The target is a Smr/MutS family protein from Ruminococcus, possibly a single domain of it: MSSGIIEIDLKGMRTEEAKEAIDQQLSRMSGSDYRLRVFHGLDKGINIRDMIYDEYTYGQHPRIIRVEHGWNGGITELVLKDY

The starting design is a 94-residue helical minibinder: MDVDNLDDLRELANFLADIAAAFRAADGDDAAIDAIVGDPEHERLFGQVVDAFSELRKKDARGELSPAQQALYDYMSDTGDEINEYYREYLRRQ

Predicted starting complex, target first:
């Protein structure tokens, strides 16, 4: 059973592929899932982080209430629900 | 943060080296890792690392990295990847 946090590893993906992977993962997440944790990395993966902030913040995706940075900046969190 | 200042860049590389060493010494002990990830200064310094990577990528795209900058960039990239794998493992245990 899921912990309500789903992890996805996008390190090394092109930005377009990463967006598709996130959208596919979001479509599979249940109503009890509240956070999508995205590993993208600190170096070239920052392009993925920037894409996430451009595409998923400020009401631009109906299921995402906000985007948060992870502890070291190589992880980005997409929040679906606040508990 | 000025990536043309090698002392500044080395300081960030040393920070990453220290974090990686701390994770290795912790050896999966979550209490020891809690101390690493709970220090707000570490989060602040990672923000500087991300900014440095952004500038290094721009210079690399323009062919402007010196050999010393390239060596530090490569080391920081490899070490950052190592730290992310340790942190990923830690998160999975929570």
């Amino acid at each position: 059973m899921s912990s309500g946090i789903i992890e996805i590893d996008l390190k090394g993906m092109r930005t377009e592929e990463a967006k598709e992977a996130i959208d596919q993962q979001l479509s599979r997440m249940s109503g009890s899932d509240y956070r999508l944790r995205v590993f993208h990395g600190l170096d070239k993966g920052i392009n993925i982080r920037d894409m996430i902030y451009d595409e998923y913040t400020y009401g631009q995706h109906p299921r995402i209430i906000r985007v948060e940075h992870g502890w070291n900046g190589g992880i980005t969190e997409l929040v679906l629900k606040d508990y | 943060m000025d990536v043309d200042n090698l002392d500044d860049l080395r300081e960030l590389a040393n920070f990453l080296a220290d974090i990686a060493a701390a994770f290795r010494a912790a050896d999966g002990d979550d209490a020891a890792i809690d101390a690493i990830v709970g220090d707000p200064e570490h989060e602040r310094l990672f923000g500087q690392v991300v900014d440095a990577f952004s500038e290094l990528r721009k210079k690399d795209a323009r062919g402007e990295l010196s050999p010393a900058q390239q060596a530090l960039y490569d080391y920081m990239s490899d070490t950052g990847d190592e730290i992310n794998e340790y942190y990923r493992e830690y998160l999975r245990r929570q």

The target site is mostly loops. It offers hydrophobic side chains, including L42 and W71, alongside polar N72, acidic E7, D9 and D43, and basic K11 and R37. The binder meets it mainly through helices 3 and 4. All structures and binding outcomes here are computed predictions, not laboratory measurements.

## Round 1: I83->F and R92->Q

If I83->F and R92->Q are made in helix 4, binding is likely to be much poorer. Binder I83 only grazes target W71 and N72, while R92 forms a salt bridge with target E7. The variant has no reliable placement. Added bulk or lost charge could be responsible, and this pair cannot separate them.

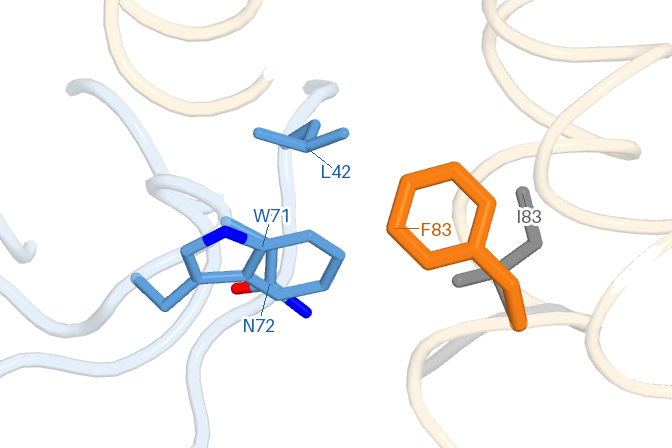
I83->F near target L42, W71 and N72, with the old side chain gray, the new one orange and target residues blue. These views use one predicted model apiece and draw its polar contacts as dashes; the discussion ignores those that don't recur across predictions.

## Round 2: F46->E

My prediction is that F46->E greatly weakens binding. From helix 3, F46 rests against target L42, W71 and N72. With glutamate, the binder cannot be docked convincingly, plausibly because burying a charge against this largely hydrophobic surface is costly.

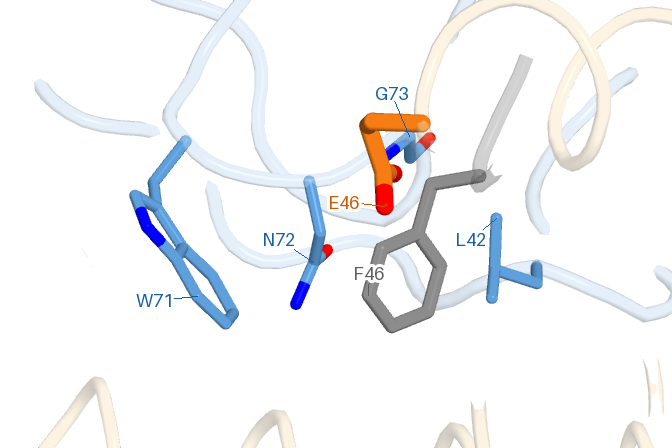
F46->E beside target L42, W71, N72 and G73.

## Round 3: F53->K

If F53->K is tested, it is expected to fall far behind the best design so far. The helix 3 ring lies against target L42 and D43. Lysine could in principle pair with that aspartate, yet no dependable complex emerges, suggesting that hydrophobic cover matters more here.

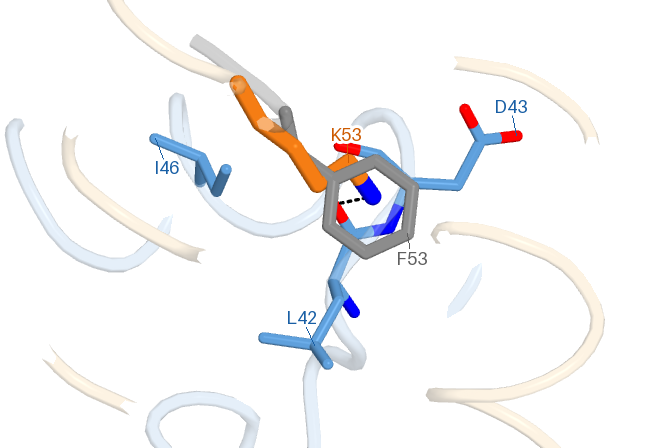
F53->K beside target L42, D43 and I46.

## Round 4: F53->Q

F53->Q gives a predicted poorer binder than the best design so far. Glutamine only brushes target L42, and binder Y73 loses its hydrogen bond to target D43. Even an uncharged polar side chain seems unable to stand in for the ring.

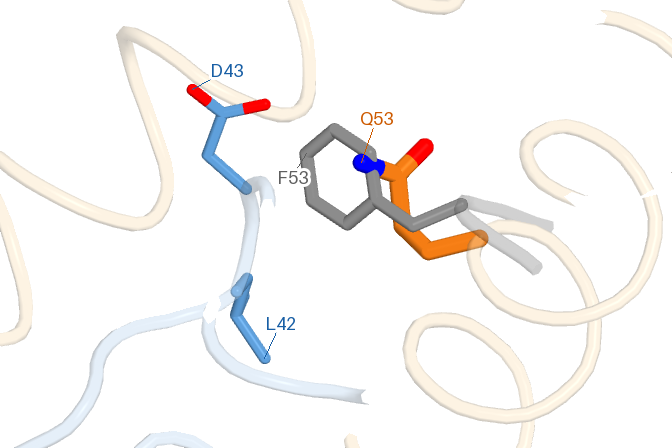
F53->Q beside target L42 and D43.

## Round 5: E43->D

If E43->D is made in helix 3, predicted binding is poorer. Binder E43 hydrogen-bonds to target H69 and leans on target W71. Aspartate loses that bond and scarcely reaches the tryptophan. Since the charge is unchanged, shorter reach is the likely cause.

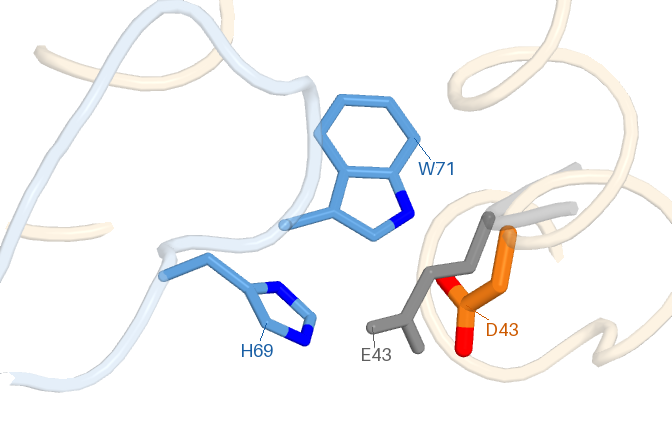
E43->D near target H69 and W71.

## Round 6: F53->Q and Y87->L

I expect F53->Q with Y87->L to weaken binding. In helix 4, L87 keeps the tyrosine's contacts with target W71 and I75 and adds target N72, but Q53 merely skims target L42 and D43. F53->Q is already unfavorable alone, so the leucine's own effect is unclear.

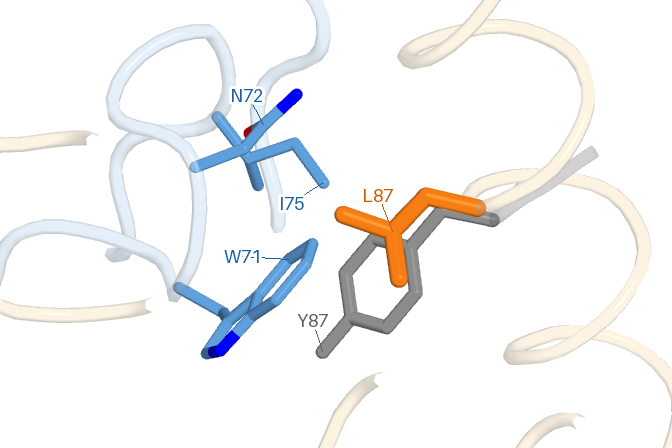
Y87->L beside target W71, N72 and I75.

## Round 7: A61->K and N84->A

Tested together, A61->K and N84->A are predicted to trail the best design so far. Position 61, in helix 3, has no lasting target contact in either form. In helix 4, alanine removes the hydrogen bond from N84 to target N72. That is the likelier cause, though the pair does not isolate it.

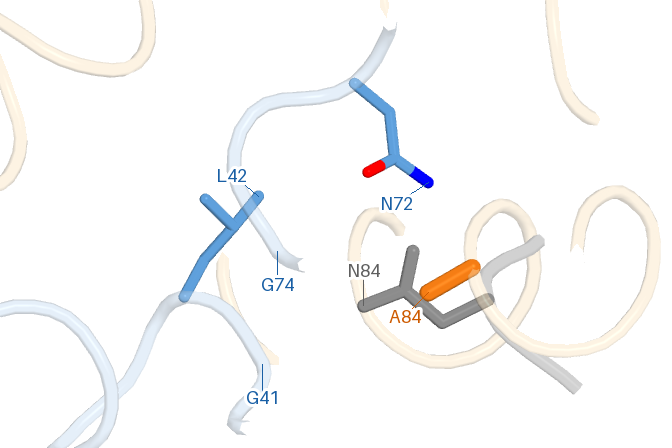
N84->A near target G41, L42, N72 and G74.

## Round 8: I36->V

With I36->V, predicted binding is on par with the best design so far. Either side chain touches target W71 from helix 2, so isoleucine's extra carbon appears dispensable. The replacement is not kept, and the starting design still stands.

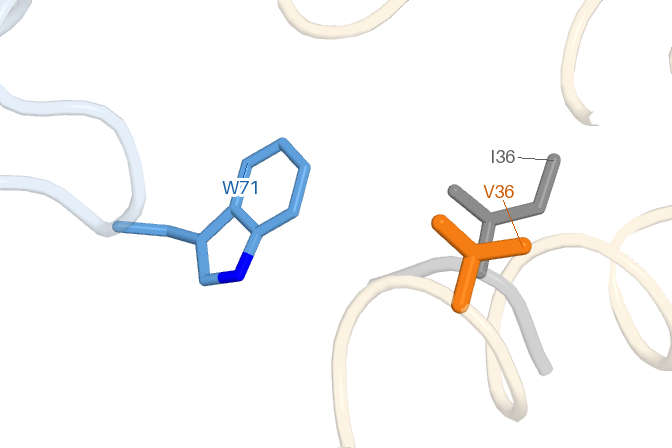
I36->V beside target W71.

## Round 9: L91->E

If L91->E is made, binding is expected to be poorer. L91, in helix 4, lies against target R37. Glutamate might seem a natural partner, but the variant's placement is uncertain. Arginine also has a hydrocarbon stem, and nonpolar contact may be what this position supplies.

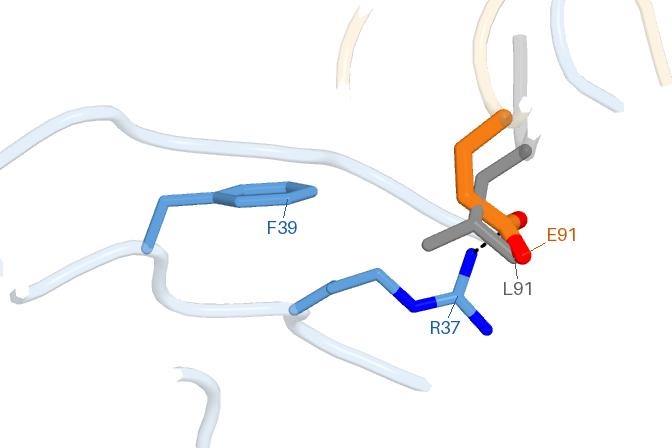
L91->E near target R37 and F39.

## Round 10: Y73->R

My prediction is that Y73->R strengthens binding. In helix 4, tyrosine's hydrogen bond to target D43 becomes a salt bridge. This charge pairing apparently outweighs losses elsewhere, including binder R57's bridge to the same aspartate and binder E43's bond to target H69. R73 is carried forward.

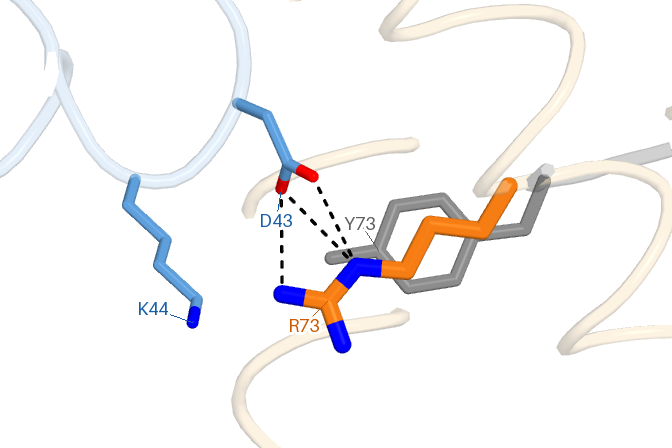
Y73->R beside target D43 and K44.

## Round 11: V37->I and V50->L

If V37->I and V50->L are tested, they are expected to come out ahead of the best design so far. In helix 2, I37 preserves valine's packing and backbone hydrogen bond with target W71. In helix 3, L50 keeps target G73 and trades target I46 for L42. Binder R57 also regains its bridge to target D43. Better hydrophobic filling is plausible, but neither replacement can claim the gain alone. Both are kept.

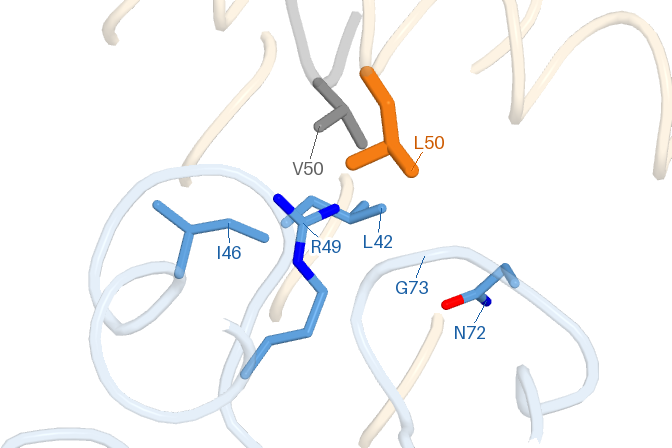
V50->L among target L42, I46, R49, N72 and G73.

## Round 12: I37->L

I37->L is predicted to bind about as well as the best design so far. Leucine still touches target W71 but loses the backbone hydrogen bond, which suggests that bond is not essential. The binder keeps I37.

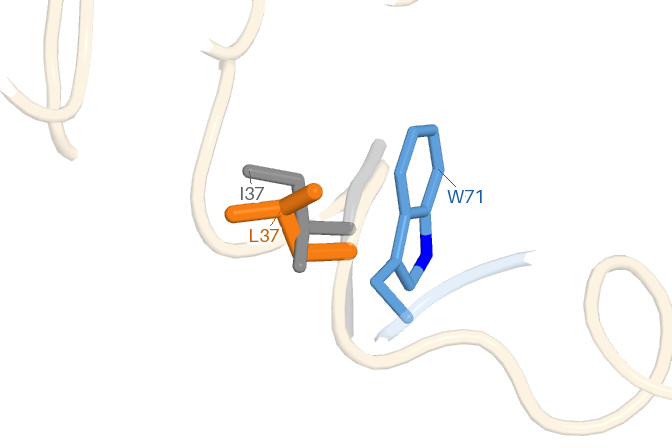
I37->L beside target W71.

## Round 13: F46->M

If F46->M is made, modelled binding is poorer. Methionine retains contact with target W71 and N72 but loses target L42. Taken with the glutamate result, this suggests the position needs a broad ring as well as hydrophobicity.

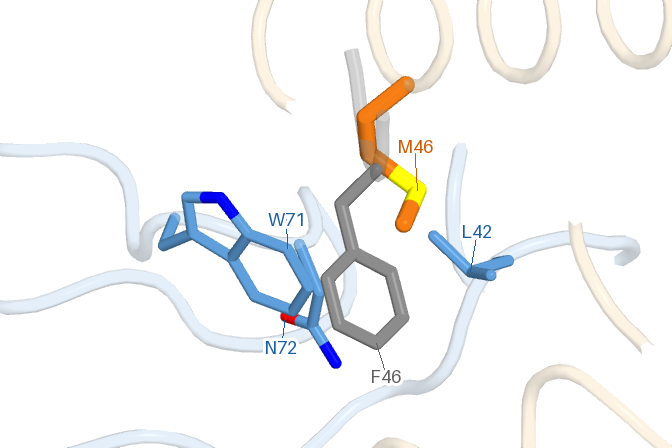
F46->M beside target L42, W71 and N72.

## Round 14: N84->L

I expect N84->L to weaken binding. Leucine, similar in size, keeps asparagine's contacts with target F39 and I75 but cannot hydrogen-bond to target N72. Alanine loses that bond too, supporting the inference that the amide matters.

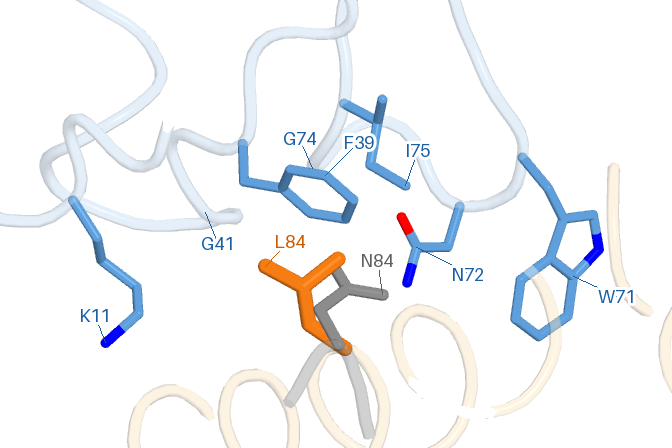
N84->L among target residues including F39, N72, G74 and I75.

## Round 15: D39->I

If tested, D39->I is predicted to finish ahead of the best design so far. This binder loop position makes no persistent target contact before or after. Elsewhere, binder S77 gains a hydrogen bond to target D43 and binder N84 gains one to the backbone of target G74, while binder I37 loses its backbone bond to target W71. Direct contacts do not explain the gain. I39 is carried forward.

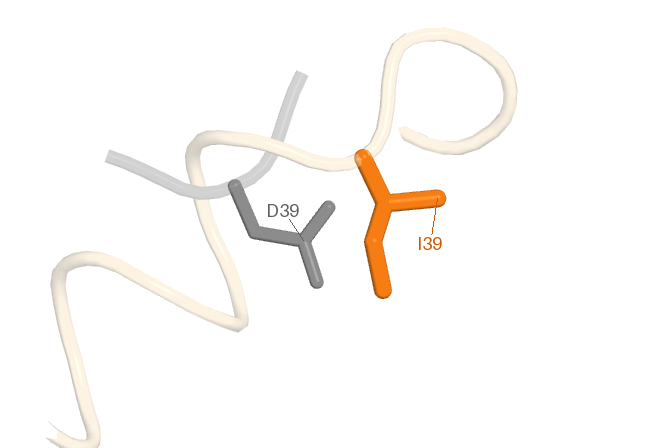
D39->I, with no target residue close enough to draw.

## Round 16: F53->M

F53->M makes a predicted poorer binder than the best design so far. Methionine stays against target D43 but loses the ring's contact with target L42. As with lysine and glutamine, a flexible chain seems an inadequate substitute for the aromatic face.

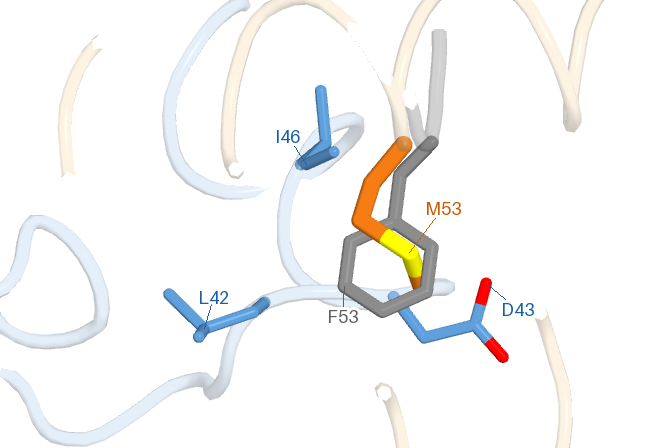
F53->M beside target L42, D43 and I46.

## The final design

The best design overall carries V37->I, D39->I, V50->L and Y73->R: MDVDNLDDLRELANFLADIAAAFRAADGDDAAIDAIIGIPEHERLFGQVLDAFSELRKKDARGELSPAQQALRDYMSDTGDEINEYYREYLRRQ

It is predicted to bind far better than the start, and its interface is modelled with confidence.

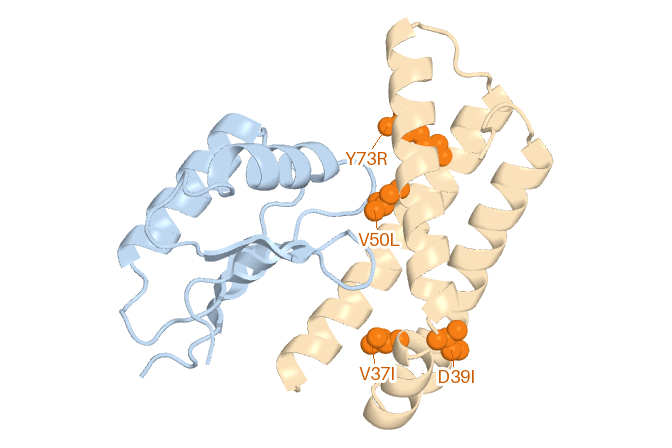
The whole final complex, with the target pale blue, the binder pale orange and side chains that differ from the start as orange spheres.

## What this target wants

The predictions favor hydrophobic cover over target L42 and W71. The binder supplies phenylalanines at 46 and 53, supported by F23, Y87 and the jointly introduced I37 and L50. Conservative aliphatic replacements are tolerated at binder positions 36 and 37, and isoleucine is preferred to aspartate at loop position 39.

Around this center, they favor matched polar partners. Binder R57 and R73 pair with target D43, aided by binder S77, while the amide of binder N84 bonds to target N72 and G74. Binder R88 and R92 meet the target's acidic E7 and D9 patch, though neither is tested alone.

They argue against charge at binder positions 46, 53 and 91, flexible substitutes for the rings at 46 and 53, shortening binder E43, and removing the hydrogen-bonding side chain of binder N84.